# Shaping a nanobody against a glyoxalase-family protein

The target is a glyoxalase/bleomycin resistance protein/dioxygenase from Pseudomonadota: MQELRFHHVGIPTSEKLPEADHNEKLKLTATGYFDGPYAIEWMNFDDDNPLPDVIKTTPHVAYVVDDLHEALKGKNVILPPQSPAEGVWVAFIQDGRNLIELMQFYRPEQEIWPHPDKFRL

The starting nanobody is: DVQLVESGGGLVQPGGSLRLSCAASGRTFGRYMMGWFRQAPGKEREFIGAIEWPEGHTYYALSEKGRFTISRDNSKNTLYLQMNSLRPEDTAVYYCAAFFSHPEEPAWYWYWGQGTLVTVSS

Backbone model:
């Protein structure tokens, strides 16, 4: 059994997020989970975003795993591994009501995104 | 740039089997996924399973079913979906998909086939 390390909560919204940059490739506008002390990411999905509707309408909790392939064995996969940025691989599973993102980093996370080692309050 | 052609759909009785094929042509390089989705009448498109190229790792949505198996033929660049013990609720249009996603060279591209209809009925 792999250890799960909490990473962030992602929350879909219909609000425009003027503080966030639109990502044309991913077809969404999102705040960074690293923008504040609470590891919360807000997401506004473009109308033509091809992701499953459950991902675009349901809050999710994201965890880091050491081996994404092993973590996905026997799970109800709803989005197979995808790379939203260089050095990270993610997938989504559904466990009952729980929408879970599983992430594997191939490089130190700080090399991919600015990520404070300690969040301040 | 990538063309996907599904075949093997048709009418089958409950309890029967079908094997769907998806031939891929065009540009393929690096690591990518090929997989199957389906869309039943009045429902949203749902993921069935996928296989990673070149390593061959597989991922499945409905793990408890045990009725569907994904495989590939690397020499023919062809993906297969073996469906056994078919039920009326498996009636849907089955779509092959390819998506290019690699941790070291991310590319968020989705290519879809036109779909093949599977009808499970007496």
């Amino acid at each position: 059994m792999q250890e799960l390390r909490f990473h962030h909560v992602g929350i879909p919204t219909s609000e425009k997020l003027p503080e966030a940059d639109h990502n044309e490739k991913l077809k969404l506008t999102a705040t960074g989970y690293f923008d504040g002390p609470y590891a919360i990411e807000w997401m506004n999905f473009d109308d033509d975003n091809p992701l499953p509707d459950v991902i675009k309408t349901t809050p999710h909790v994201a965890y880091v795993v050491d081996d994404l392939h092993e973590a996905l064995k026997g799970k109800n996969v709803i989005l197979p591994p995808q790379s939203p940025a260089e050095g990270v691989w993610v997938a989504f599973i559904q466990d009952g009501r729980n929408l879970i993102e599983l992430m594997q980093f191939y490089r130190p996370e700080q090399e991919i995104w600015p990520h404070p080692d300690k969040f301040r309050l | 740039d990538v063309q996907l052609v599904e075949s093997g759909g048709g009418l089958v009785q409950p309890g029967g089997s079908l094997r769907l094929s998806c031939a891929a042509s065009g540009r393929t390089f690096g690591r990518y996924m090929m997989g199957w989705f389906r869309q039943a009448p009045g429902k949203e498109r749902e993921f069935i399973g996928a296989i990673e190229w070149p390593e061959g790792h597989t991922y499945y949505a409905l793990s408890e079913k045990g009725r569907f198996t994904i495989s590939r033929d690397n020499s023919k660049n062809t993906l297969y979906l073996q469906m056994n013990s078919l039920r009326p609720e498996d009636t849907a249009v089955y779509y092959c998909a390819a998506f290019f996603s690699h941790p070291e060279e991310p590319a968020w591209y989705w290519y879809w086939g036109q779909g093949t209809l599977v009808t499970v009925s007496s």

The site centers on a proline-rich target loop running from Val77 to Gly87, with Trp89 on the strand that follows. Around it lie the target's helical His69 and Leu72, and loops carrying Leu26 and Pro50 to Asp53. The nanobody meets this surface with all three CDRs and part of its framework. Numbering is sequential along each chain, not by an antibody scheme.

All structures and binding effects here are computed rather than measured, and may be mistaken.

## Design 1: Ser101Glu

With Ser101Glu in CDR3, the nanobody ranks higher than the start. The serine lies against target Gln82 and hydrogen-bonds to the Ser83 backbone, whereas the glutamate only grazes Ser83, Glu86, Gly87 and Trp89. The binder shifts, moving its Phe99 from target Pro80 to Ser83 and Trp89. The gain may come from this reseating, since the glutamate's own contacts hardly explain it. The change is kept.

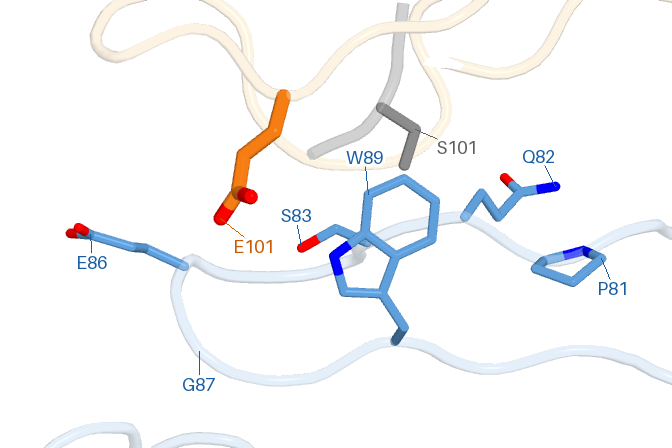
Ser101Glu near target Gln82, Ser83, Gly87 and Trp89, with the old side chain gray, the new one orange and the target blue. Only one of the repeated predictions is pictured each time, with dashes for its possible hydrogen bonds; the discussion ignores those that don't recur across predictions.

## Design 2: Arg31Leu, Met33Tyr, Tyr59Gln, Phe99Thr

Arg31Leu and Met33Tyr in CDR1, Tyr59Gln in CDR2 and Phe99Thr in CDR3 together come out far behind in the prediction. The original residues cover target Pro81 to Ser83, Leu72 and Trp89, and hydrogen-bond to His69 and Tyr106. The variant cannot be placed reliably, so no single change can be blamed.

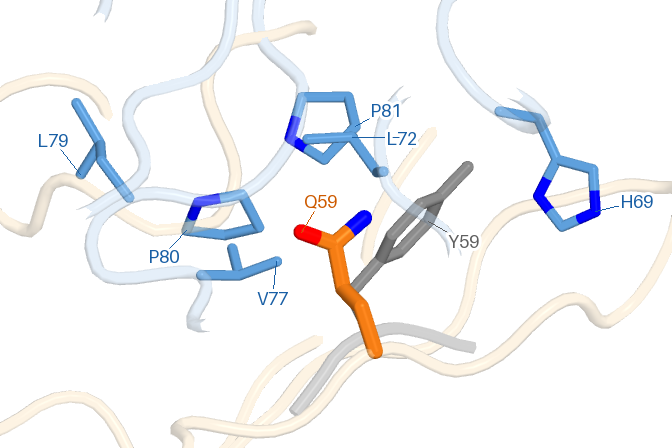
Tyr59Gln, overlaid on the earlier pose, near target His69, Leu72 and Pro81.

## Design 3: Arg31His, Glu105Lys, Ala107Pro, Trp108Ser

Combining Arg31His with the CDR3 changes Glu105Lys, Ala107Pro and Trp108Ser leaves the ranking about level. His31 loses the arginine's hold on target Trp89 and Tyr106, and Ser108 gives up most of the tryptophan's contact with Leu26, Gln82 and Pro84. The new Pro107 takes over target Leu26 and Pro84, which may compensate. Design 1 remains the best design so far.

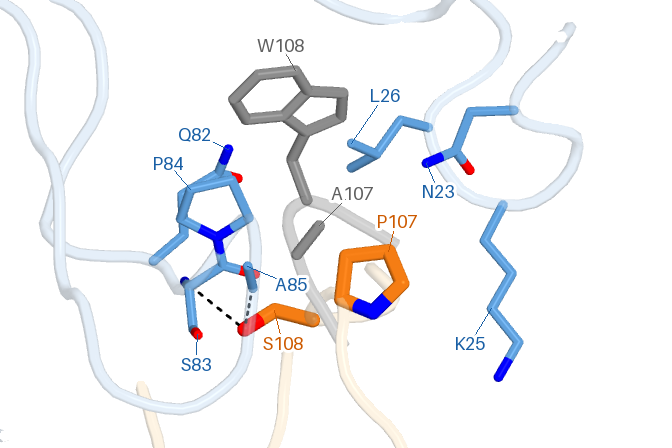
Trp108Ser and Ala107Pro near target Leu26, Gln82 and Pro84, with the old binder overlaid on the new pose.

## Design 4: Thr58Gln, Phe99Trp, Glu104Tyr, Glu105Asp

Thr58Gln in CDR2, with Phe99Trp, Glu104Tyr and Glu105Asp in CDR3, is favored by the calculation. Trp99 trades target Ser83 and Trp89 for Pro80, keeps Gln82, and hydrogen-bonds to the Pro81 backbone, something a phenyl ring cannot do. Asp105 forms a salt bridge with target Lys25, which the glutamate only brushed. Binder positions 58 and 104 make no lasting contact, so Trp99 and Asp105 are the likelier contributors, though neither is tested alone. All four carry forward.

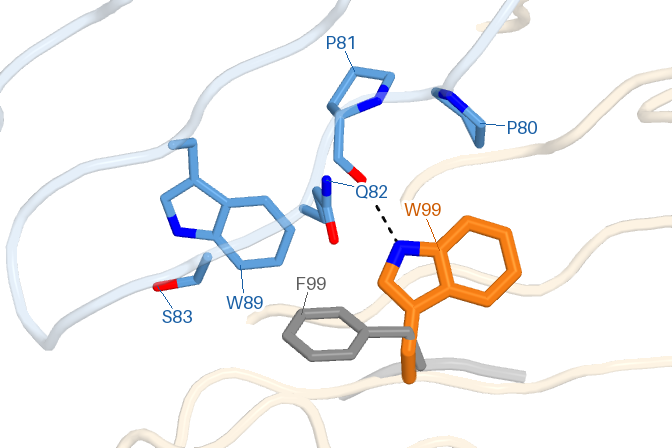
Phe99Trp beside target Pro80, Pro81, Gln82, Ser83 and Trp89.

## Design 5: His57Tyr, Ala107Ile

His57Tyr in CDR2 and Ala107Ile in CDR3 make the nanobody more likely to bind, by the model. Tyr57 rests on target His69 as the histidine did, while position 107 leaves target Lys25 and skims Leu51 and Leu79. The benefit may be indirect: binder Tyr60 regains a backbone hydrogen bond with target Val77, and binder Pro106 and Trp108 reach Leu26 and Lys27, respectively. This becomes the best design so far.

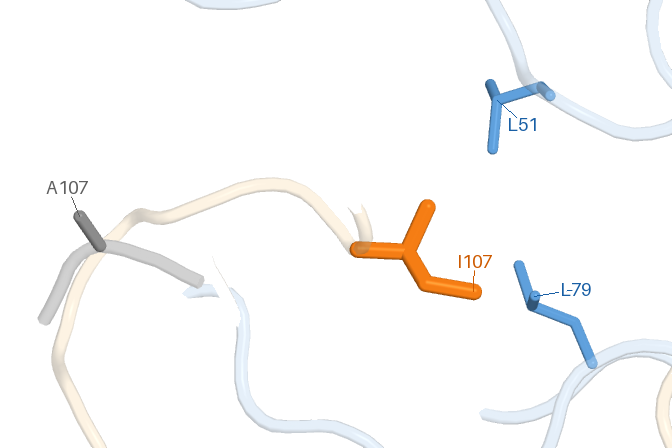
Ala107Ile near target Leu51 and Leu79, with the old binder overlaid on the new pose.

## Design 6: Trp99Gln, Tyr109Arg

The CDR3 pair Trp99Gln and Tyr109Arg ranks far lower than design 5. Gln99 still meets target Gln82 but loses Pro80 and the bond to Pro81. Arg109 abandons the tyrosine's contact with target Lys25, perhaps through charge repulsion, and the binder moves. Either lost ring could be responsible.

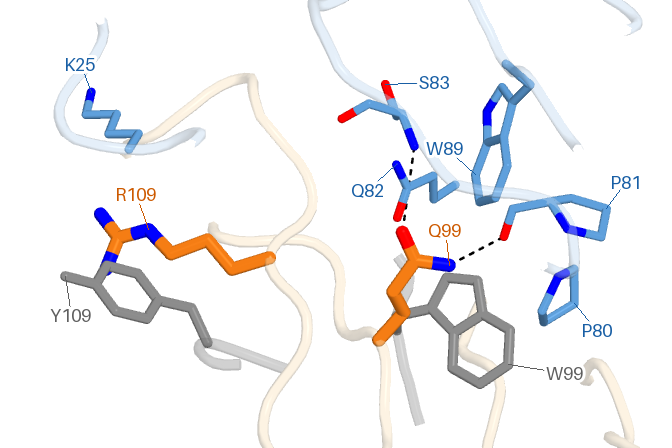
Trp99Gln and Tyr109Arg with target Lys25, Pro80, Pro81 and Gln82.

## Design 7: Arg31Ile, Glu101Ser, Pro106Gly, Trp110Pro

Arg31Ile, joined by Glu101Ser, Pro106Gly and Trp110Pro in CDR3, is strongly disfavored by the calculation. In design 5, Glu101 lies against target Ser83, Glu86 and Trp89 and bonds to the Gly87 backbone; serine keeps none of this. Ile31 lets go of target Trp89 and Tyr106, Pro110 loses Pro80 and Gln82, and Gly106 only grazes Lys25 and Leu26. The pose shifts, plausibly because so many supports go at once.

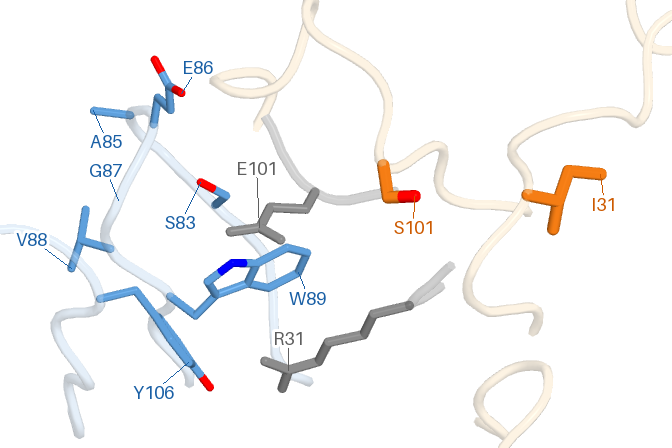
Glu101Ser and Arg31Ile near target Ser83, Glu86, Gly87, Trp89 and Tyr106.

## Design 8: Tyr57Asp, Glu101Asn

With Tyr57Asp and Glu101Asn, the design falls behind in the prediction. Asp57 still touches target His69, but Asn101 loses the glutamate's contacts around target Gly87. As the binder shifts, its Arg31 also loses the hydrogen bond to target Tyr106. This points toward position 101 without clearing position 57.

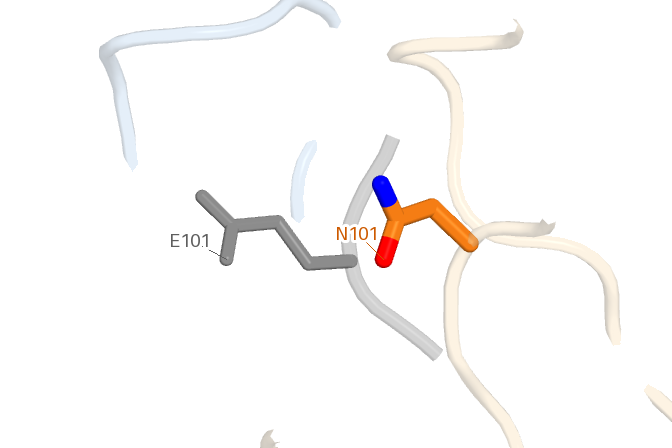
Glu101Asn, with the old binder overlaid on the new pose and no target residue near enough to draw.

## Design 9: Arg31Phe, Pro106Leu

Arg31Phe plus Pro106Leu is less likely to bind than design 5, by the model. A phenyl ring might seem suited to target Trp89, yet Phe31 holds neither that residue nor Tyr106. Leu106 keeps target Leu26 and exchanges Lys25 for Gln82 and Pro84, while binder Trp99 loses Gln82, so the leucine may simply displace an existing contact.

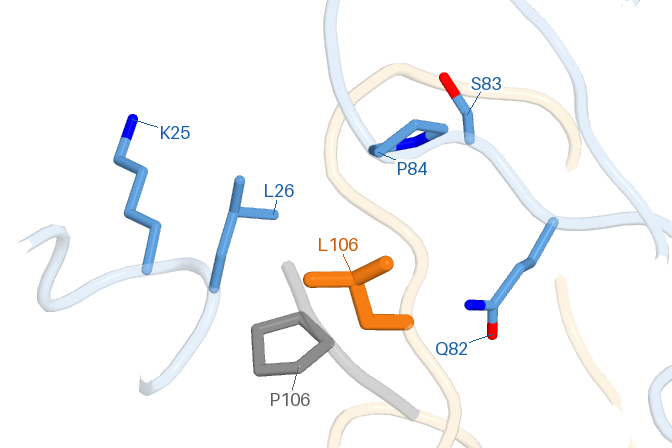
Pro106Leu among target Lys25, Leu26, Gln82 and Pro84.

## Design 10: Arg31Ile, Trp108Ile

Pairing Arg31Ile with Trp108Ile sends the ranking sharply lower. Trp108 spans two target loops, touching Leu26, Lys27 and Asn49 to Leu51, whereas the smaller isoleucine meets only Gln82. Ile31 again finds no stable partner. The binder moves, and its framework residues Phe37 and Glu44 lose, respectively, contact with target Pro80 and a bond to the Asp53 backbone.

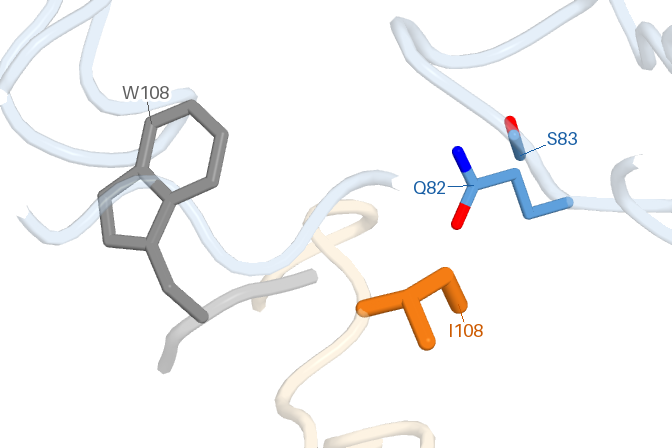
Trp108Ile near target Gln82 and Ser83, with the old binder overlaid on the new pose.

## Design 11: Arg31Ile, His102Gly

Arg31Ile with His102Gly in CDR3 comes out far behind in the prediction. His102 only brushes target Ser83, so losing the arginine's contacts with Trp89 and Tyr106 is the more visible cost. Neither new residue engages the target, and the pose changes. Glycine could also loosen CDR3, so the blame may be shared.

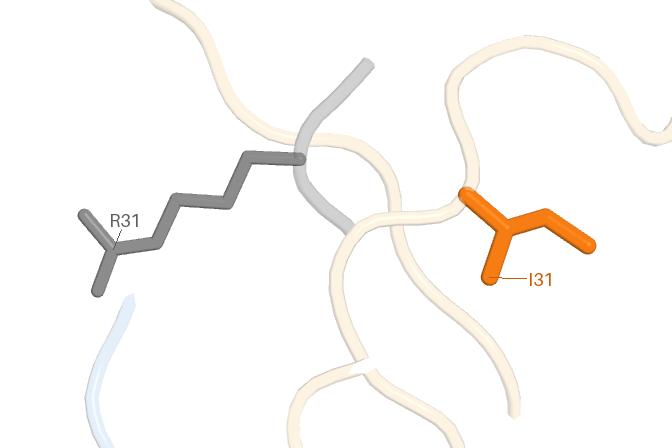
Arg31Ile, with the old binder overlaid on the new pose and no target residue within drawing range.

## Design 12: Tyr57His, Tyr59Ile, Trp99Val, Pro106Glu

The set Tyr57His, Tyr59Ile, Trp99Val and Pro106Glu is heavily disfavored by the calculation. His57 keeps target His69, but Ile59 loses it while retaining Leu72 and Pro81. Val99 touches target Gln82 and Trp89 but gives up Pro80 and the Pro81 bond, and Glu106 scarcely reaches Lys25. Backbone hydrogen bonds to target Asn76, Val77 and Lys25 also vanish, suggesting a broadly loosened interface.

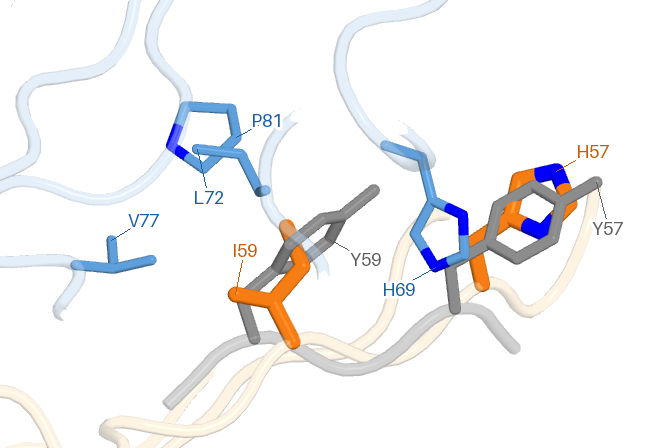
Tyr59Ile and Tyr57His beside target His69, Leu72, Val77 and Pro81.

## Design 13: Tyr59Val

Tyr59Val alone ranks lower than design 5. Valine keeps target Leu72 and Pro81 and adds Val77, but loses His69. Farther away, binder Asp105 loses its salt bridge to target Lys25. A small hydrophobic side chain seems to do only part of the tyrosine's job.

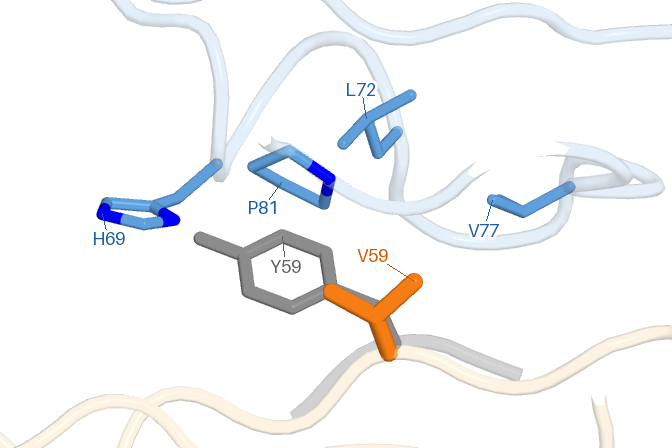
Tyr59Val with target His69, Leu72, Val77 and Pro81.

## Design 14: Tyr59Asp

Tyr59Asp leaves the nanobody much less likely to bind, by the model. Aspartate makes no lasting contact, probably because a charge is costly to bury against target Leu72 and Pro81. Binder Tyr60 takes over that patch, but the framework's backbone bonds to target Val77 and Asn76 are lost.

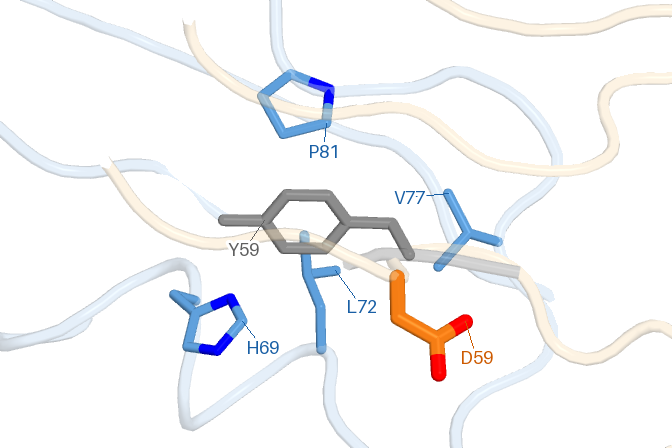
Tyr59Asp near target His69, Leu72, Val77 and Pro81.

## Design 15: Arg31Ile, Trp99Phe, His102Gly, Tyr104Glu

Together, Arg31Ile, Trp99Phe, His102Gly and Tyr104Glu rank below the best design so far. In a shifted pose, Phe99 keeps only target Gln82, position 104 loses its backbone bond to target Lys25, and Ile31 and Gly102 are disengaged. The drop is milder than in design 11, whose changes are both present here, and the contacts do not explain why.

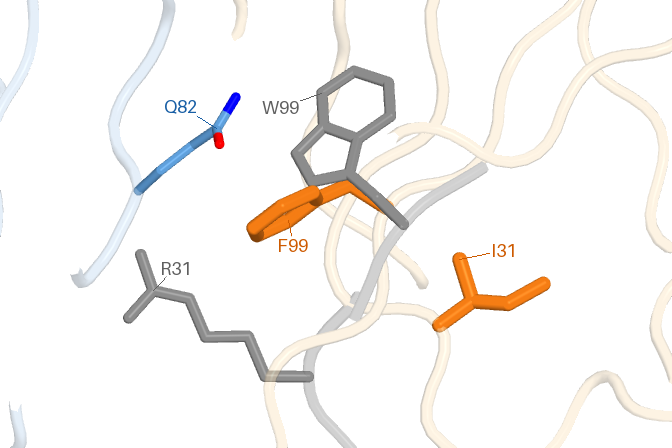
Trp99Phe and Arg31Ile with target Gln82, the old binder overlaid on the new pose.

## What the target wants

Design 5 is the best overall and ranks far above the start, with a confidently predicted interface. It carries His57Tyr, Thr58Gln, Phe99Trp, Ser101Glu, Glu104Tyr, Glu105Asp and Ala107Ile.

Its sequence is: DVQLVESGGGLVQPGGSLRLSCAASGRTFGRYMMGWFRQAPGKEREFIGAIEWPEGYQYYALSEKGRFTISRDNSKNTLYLQMNSLRPEDTAVYYCAAWFEHPYDPIWYWYWGQGTLVTVSS

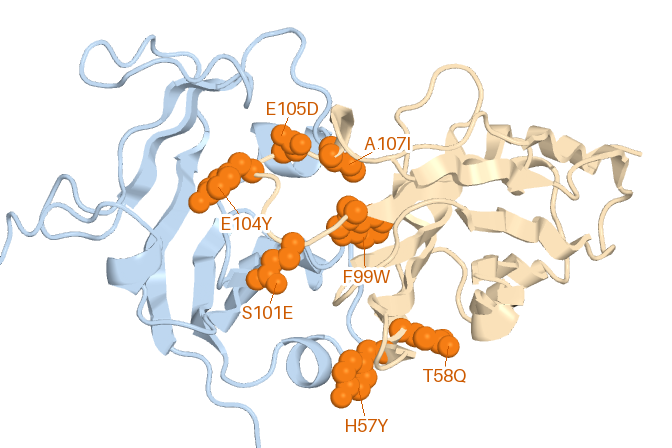
The final complex, with the target pale blue, the binder pale orange and the side chains that differ from the start as orange spheres.

The predictions favor aromatic cover for target Pro80 and Pro81, supplied by binder Phe37, Phe47, Tyr59, Trp99 and Trp110. The evidence is cleanest at position 59, where tyrosine beats valine and far outranks aspartate. Tryptophan at 99 adds a bond to the target backbone, and at 108 it bridges two target loops, although an earlier combination tolerates serine there.

Around this core, the calculation prefers polar residues with specific partners: binder Glu101 at the target's Gly87 backbone, Asp105 at Lys25, and Arg31 at Trp89 and Tyr106. Of these, only Glu101 is supported by a single change. Every design replacing Arg31 falls behind except the one with histidine, but all carry other changes too.

The predictions argue against aspartate at binder position 59, and against combinations that put a hydrophobic residue at 31, shrink Trp99 or Glu101, or disturb the framework's backbone bonds to target Asn76 and Val77.